User: A lysine on one helix of my target, a PepSY domain-containing protein from Hyphomicrobiaceae, sits ringed by nanobody side chains. How is the site arranged?

Target: MPDARAQAPLQVTAAQASEDETPADIIAVQIRKQGYECTNPKSAKRDPEASKPDLPVWILTCENATYRVRLVGNMADHVEKL

Starting nanobody: QVQLQESGGGLVQAGGSLRLSCAVSGSLSSIDDVGWYRQAPGKQREFVASIDSGGSTQYRDSVKGRFTISRDNAKNTVYLQMNSLKPEDTAVYYCNADKPIRSRSNDFDYYWGQGTQVTVSS

Modelled complex:
């Protein structure tokens, strides 16, 4: 059985690293790699009308813009600025 | 500290094949995801394919079944085999590598290569 409690936090960064990455954070990184600007990602919600079981579509809301993003795994296959 | 060098681009007729290579200076085992992106003139850079440290692959829908990404940790190299090439595949292809999330202090979210040109003539 894993003994996760035995691992002492490293430093102050362990407290910062304890925040789970949200879907918005993950999607924002992927669209930035493709040249899209996303300041302070706020939310990512499934778009059920556009999604298929193997090709989820998310609406990513950034401070500066909103995007519709289709994923394959965690990679952005298609990005549309709304 | 990590550098990526693409090679294998060139001119090819539609229906042909090319294999791109991305040589990683430094240890490929210290890199999480390696991927290929491409950019045609006047278009946004777009995802093509990725492979993670465990060998799991993802592909852009339009290349699935035609392109295959693979990695050779002994050679610190990632490959993109491109078959059944179409004129729409014409672009500069870039290699991209993610640092592991634990390398956090850091100016090293990911690295880009300089790119290699692929031109598919009709």
């Amino acid at each position: 059985m894993p003994d996760a409690r035995a691992q002492a936090p490293l430093q102050v960064t362990a407290a910062q690293a304890s925040e789970d990455e949200t879907p918005a954070d993950i999607i924002a990184v992927q669209i930035r790699k493709q040249g899209y600007e996303c300041t302070n990602p706020k939310s990512a919600k499934r778009d059920p009308e556009a999604s298929k079981p193997d090709l989820p579509v998310w609406i990513l809301t950034c401070e500066n813009a909103t995007y519709r993003v289709r994923l394959v795994g965690n990679m952005a296959d298609h990005v549309e600025k709304l | 500290q990590v550098q990526l060098q693409e090679s294998g681009g060139g001119l090819v007729q539609a229906g042909g094949s090319l294999r791109l290579s991305c040589a990683v200076s430094g240890s490929l085992s210290s890199i999480d995801d390696v991927g290929w992106y491409r950019q045609a003139p006047g278009k946004q850079r777009e995802f093509v394919a990725s492979i993670d440290s465990g060998g799991s692959t993802q592909y852009r829908d339009s290349v699935k079944g035609r392109f295959t990404i693979s990695r050779d940790n002994a050679k610190n190299t990632v490959y993109l085999q491109m078959n059944s090439l179409k004129p729409e595949d014409t672009a500069v292809y870039y290699c991209n590598a993610d640092k592991p999330i634990r390398s956090r202090s850091n100016d090293f979210d990911y690295y880009w290569g300089q790119g290699t040109q692929v031109t598919v003539s009709s």

Reply: All structures and binding effects here are computed, not measured at the bench. Numbering runs sequentially along each chain, without an antibody scheme.

That lysine is K33. The binder's D98 forms a salt bridge with it, N96 hydrogen-bonds to it, and Y37, Y110 and W112 lie against it. The binder's D33, F47 and S50 meet the target's M75, while its R60 and D61 bond to the target's D77.

User: What do Y59D and Y110F do to the binder?

Reply: The design ranks far lower, with no reliable pose. Y59 in CDR2 only grazes the target's V72, and F110 in CDR3 retains the ring that lay against K33, so the contacts don't explain the drop.

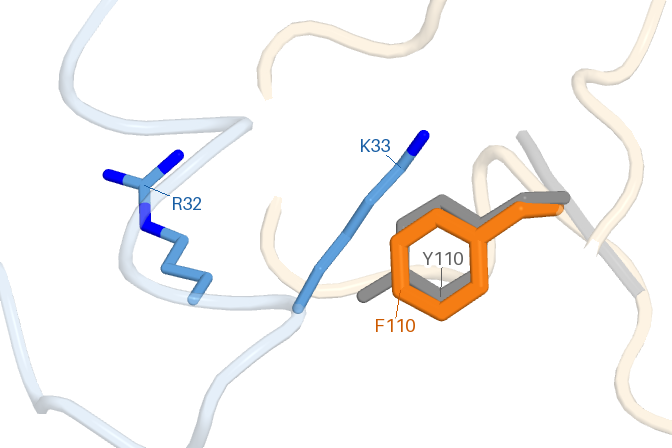
Y110F near the target's R32 and K33, with the old side chain gray, the new orange and the target blue. Only one of the repeated predictions is pictured each time, with dashes for its possible hydrogen bonds; the description keeps to bonds found in a majority of the models.

User: And D33F with Y59I?

Reply: This ranks far below the start and has no dependable placement. The binder's D33, in CDR1, touches the target's M75. A phenyl ring may crowd that spot, though losing Y59 could also be responsible.

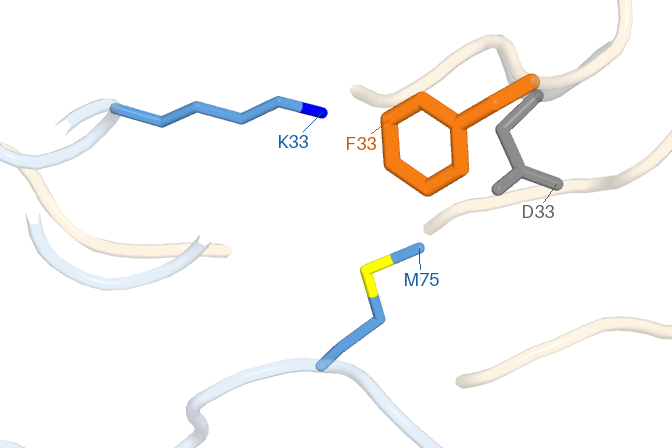
D33F beside the target's K33 and M75.

User: What about S50L, Y59V and D98Y?

Reply: They rank far lower, leaving the pose uncertain. Tyrosine cannot replace D98's charge pairing with the target's K33, a plausible cost, but leucine also replaces a small CDR2 residue against M75, and Y59 is gone again.

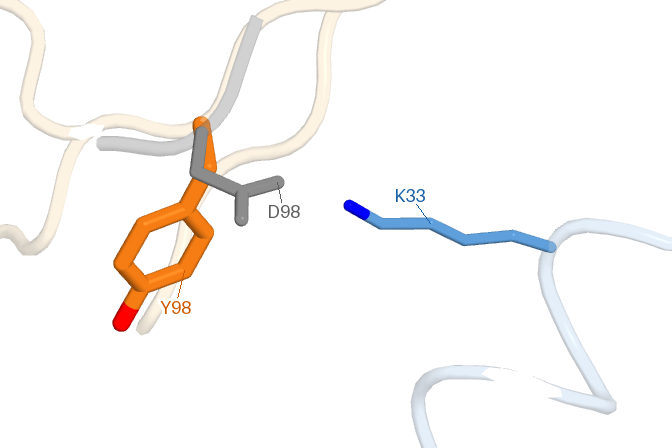
D98Y by the target's K33.

User: Suppose CDR3 takes D98M and I101P?

Reply: The result ranks far lower, without a trustworthy pose. Methionine removes the acid facing the target's K33, while proline may distort the loop where I101 brushed E21.

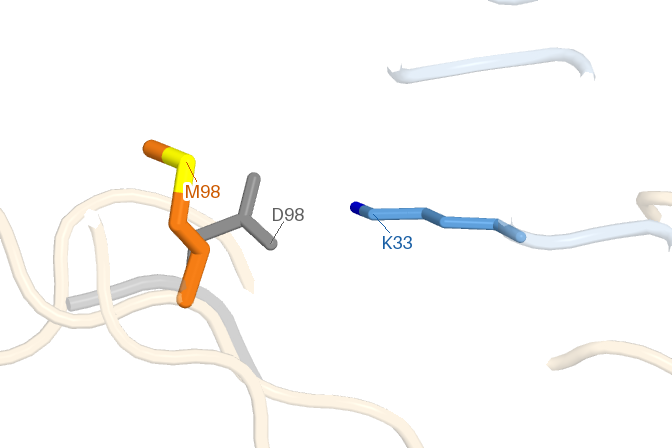
D98M by the target's K33.

User: How do S105R, N106T and Y110D fare?

Reply: This design ranks higher and becomes the running best. In a shifted pose, D110 trades ring contact for a salt bridge with the target's K33. Positions 105 and 106, previously without steady contacts, now hydrogen-bond through their backbones to E21, and T106 also touches D25 and V29. Any of these could contribute.

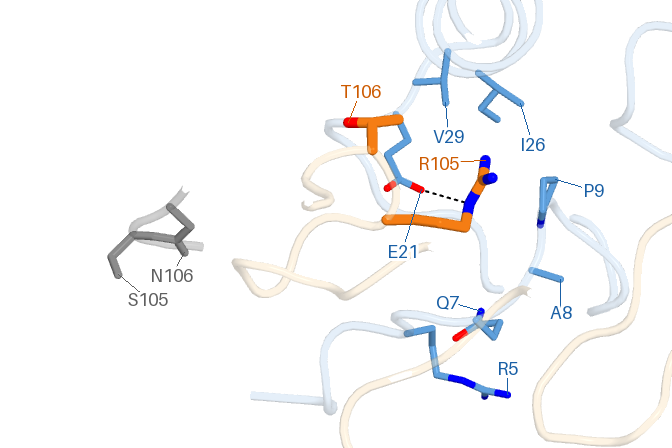
S105R and N106T with target residues including E21, I26 and V29.

User: From there, D33W and R105G?

Reply: They rank far below the running best, and no pose is convincing. Glycine removes the side chain lying against the target's E21 and may loosen CDR3. The binder's D33 has no steady contact by now, but tryptophan adds considerable bulk.

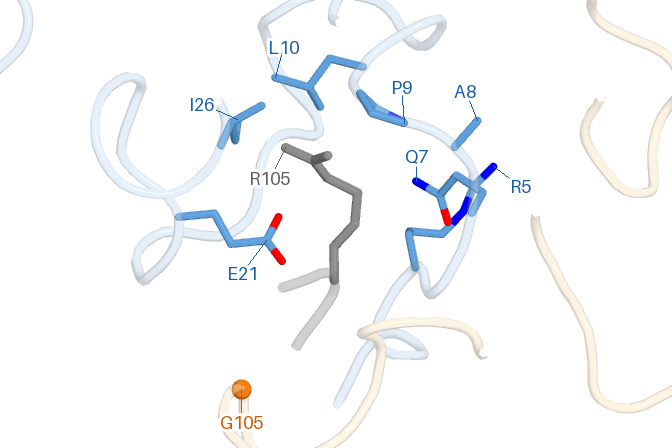
R105G with target residues including E21 and I26.

User: What happens with S50N and T106N?

Reply: The pair ranks higher, giving a new running best. N50 still meets the target's M75, and as the pose moves, framework Q44 gains a hydrogen bond to the backbone of the target's Q34. Yet position 106 loses its contacts and R105 its bond to E21, so the gain is only partly explained.

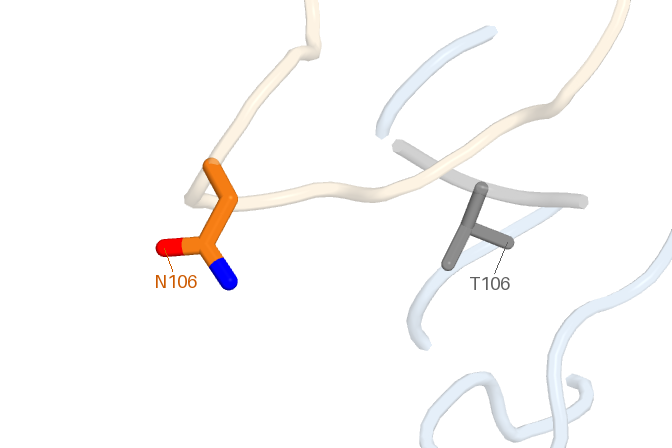
T106N, with no target residue close enough to draw.

User: And N50W with F108M?

Reply: That design ranks lower. W50 still touches the target's M75, while M108 loses the ring's light contact with V29. Either added bulk or the missing ring could account for it.

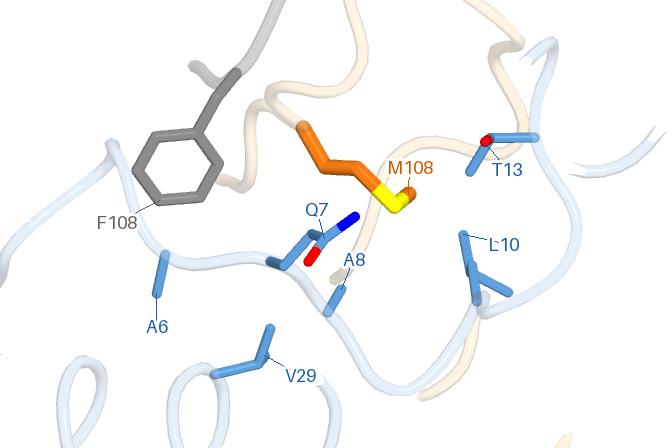
F108M with target residues including L10, T13 and V29.

User: What about R102H and R104H?

Reply: The ranking is about the same, so neither is kept. R102 has no steady contact and R104 only skims the target's E21, so the histidines, which make no lasting contact, give up little.

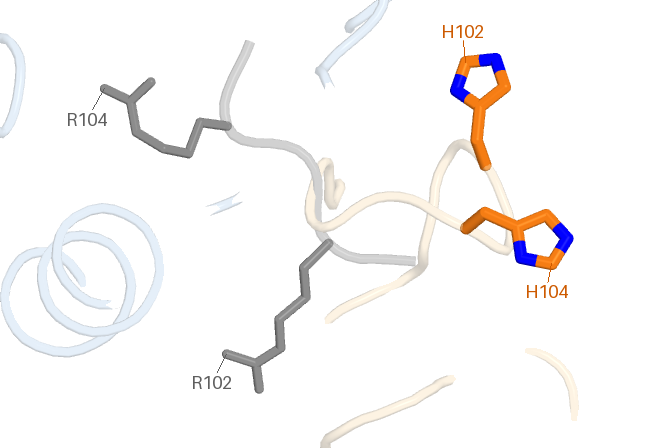
R104H and R102H, with no target residue within drawing range.

User: P100L and R104G?

Reply: They rank roughly level, and the running best stands. Neither new residue holds the target. The shifted pose brings R105 against the target's D20 and N96 against K33 but loses D110's salt bridge, changes that may offset each other.

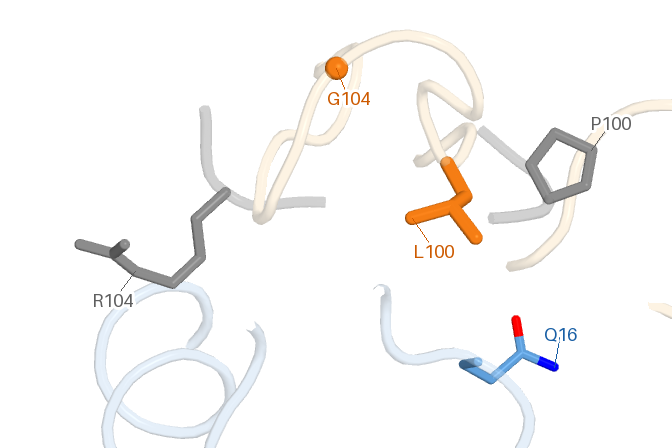
R104G and P100L with the target's Q16.

User: And R104G paired with N96K?

Reply: This ranks far lower, with no credible pose. Since R104G is tolerated alongside P100L, N96K is the likelier cause: it replaces a hydrogen-bond partner of the target's K33 with a like charge.

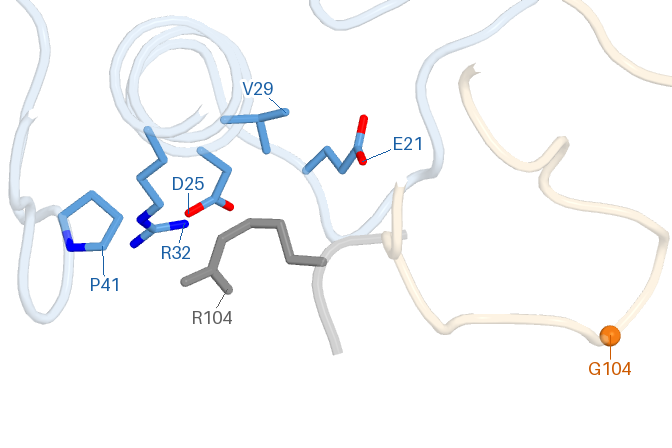
R104G with target residues including E21, D25 and V29.

User: How about D32G and R104Q?

Reply: The rank hardly changes, and the edits are dropped. Position 32 in CDR1 has no steady contact before or after. Q104 loses only a glancing touch on the target's E21, while N106 picks up D25.

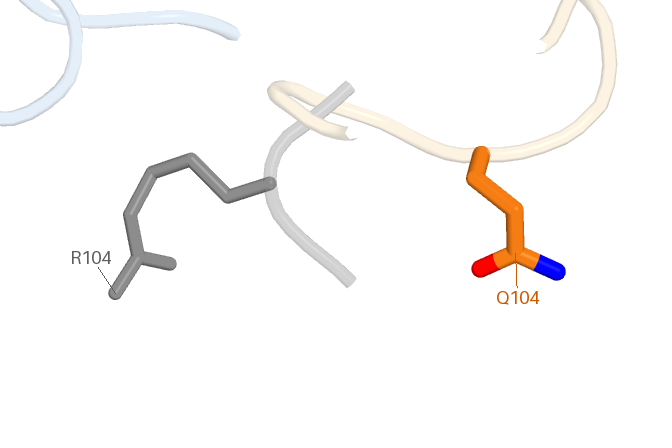
R104Q, with no target residue near enough to show.

User: What do R102S and N106K do?

Reply: Together they rank higher and become the running best. S102 stays off the target, but K106 forms a salt bridge with its D25, a hydrogen bond to D20's backbone and a backbone bond to E21. As the pose shifts, R105 regains its E21 bond and F108 settles against K33. Lysine plausibly suits this acidic patch, although its effect isn't isolated.

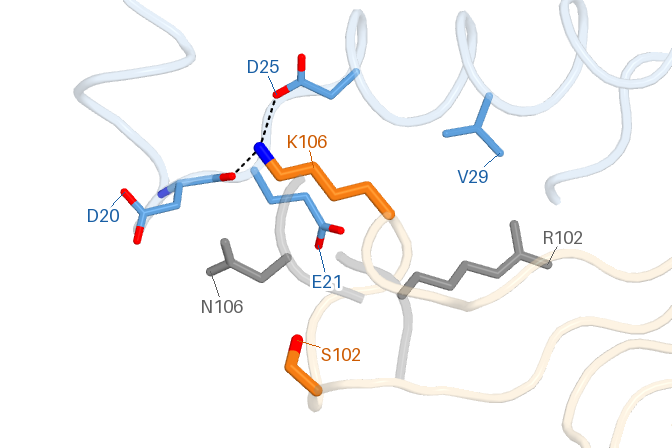
N106K and R102S with the target's D20, E21, D25 and V29.

User: Then D33G and Q58L?

Reply: The design ranks far lower. L58 in CDR2 keeps the target's V72 and M75 and adds G73, while G33 loses a faint touch on M75. However, the binder shifts, and R45, F47 and R105 lose hydrogen bonds to the target's K33, Q34 and E21 respectively, which may outweigh the added contact.

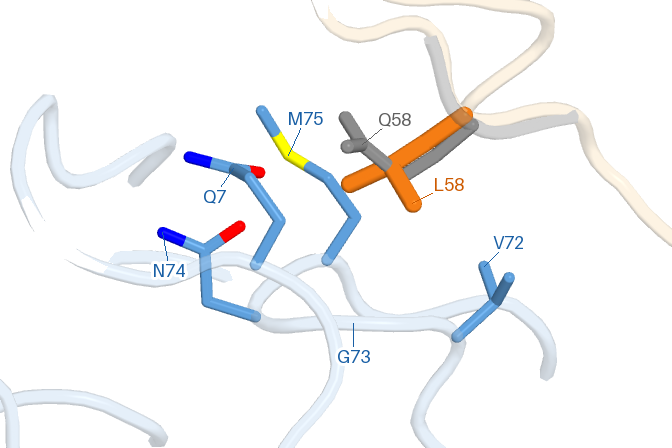
Q58L with target residues including V72, G73 and M75.

User: And Q58Y with D110W?

Reply: These rank lower. Y58 exchanges the target's M75 for G73. W110 spreads over V29, R32 and K33 but gives up the salt bridge, and R45 loses its bond to K33's backbone. Broader contact apparently fails to compensate.

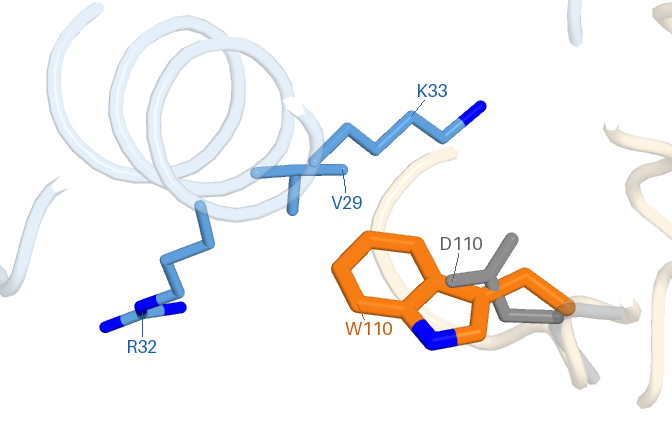
D110W against the target's V29, R32 and K33.

User: What if N50S and K106N restore the starting residues?

Reply: That ranks far below the running best. S50 still meets the target's M75, but N106 only brushes E21 and D25, without the salt bridge. Q44 and F47 also lose their bonds to Q34, so both ends of the interface may suffer.

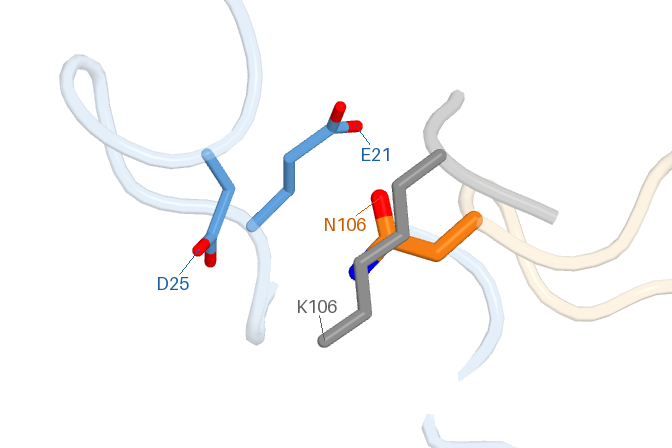
K106N near the target's E21 and D25.

User: And N50S, R105G and K106N together?

Reply: This too ranks far lower. S50 keeps the target's M75, but positions 105 and 106 leave the acidic patch, the Q34 bonds go, and F108 slips off V29. The other two edits already rank far lower alone, so glycine's share is unclear.

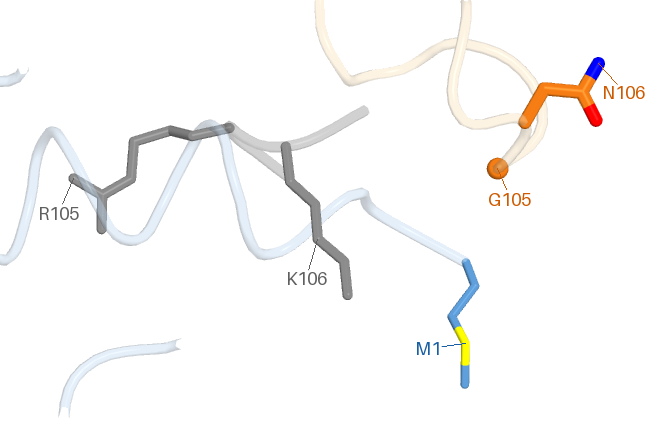
K106N and R105G with the target's M1.

User: What about N50L, R105L and F108M?

Reply: The trio ranks far lower. L105 keeps the backbone bond to the target's E21 and touches Q16, A17 and I26, but cannot form arginine's salt bridge. M108 loses V29 and K33, and although L50 keeps M75, the Q34 bonds disappear. No single edit can be blamed.

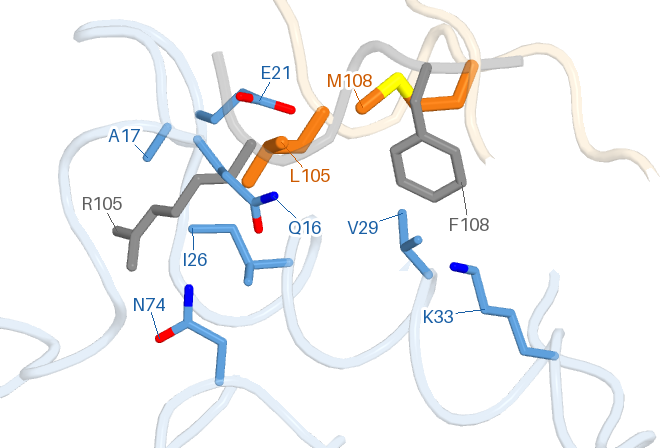
R105L and F108M with target residues including E21, I26, V29 and K33.

User: Which design is best overall?

Reply: The one carrying S50N, R102S, S105R, N106K and Y110D. It ranks far higher than the start, and its predicted interface is confident.

Final nanobody: QVQLQESGGGLVQAGGSLRLSCAVSGSLSSIDDVGWYRQAPGKQREFVANIDSGGSTQYRDSVKGRFTISRDNAKNTVYLQMNSLKPEDTAVYYCNADKPISSRRKDFDDYWGQGTQVTVSS

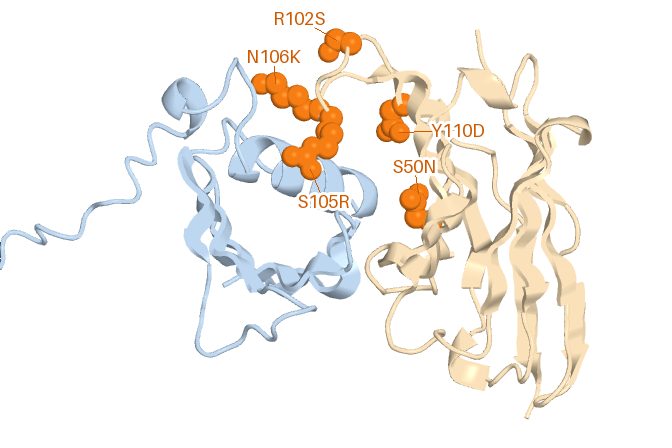
The final complex, target pale blue and binder pale orange, with side chains that differ from the start as orange spheres.

User: So what does this target want from a binder?

Reply: The predictions favor surrounding the target's K33 with acids at binder positions 98 and 110, a neutral hydrogen-bond partner at 96, and rings at 37, 108 and 112. They favor positive side chains at 105 and 106 for the acidic patch of D20, E21 and D25. R104 also pairs with D20 in the final model, though earlier designs tolerate its replacement.

The preferred pose retains hydrogen bonds from framework Q44, R45 and F47 to the target's K33 to G35 stretch, and from R60 and D61 to D77. Polar N50 and Q58 cover the target's M75.

The predictions argue against a positive charge at 96, removing the acid at 98, and trading these polar residues for hydrophobic bulk. Every design replacing the binder's D33 or Y59 also ranks far lower. Because the edits come in groups, these preferences remain inferences.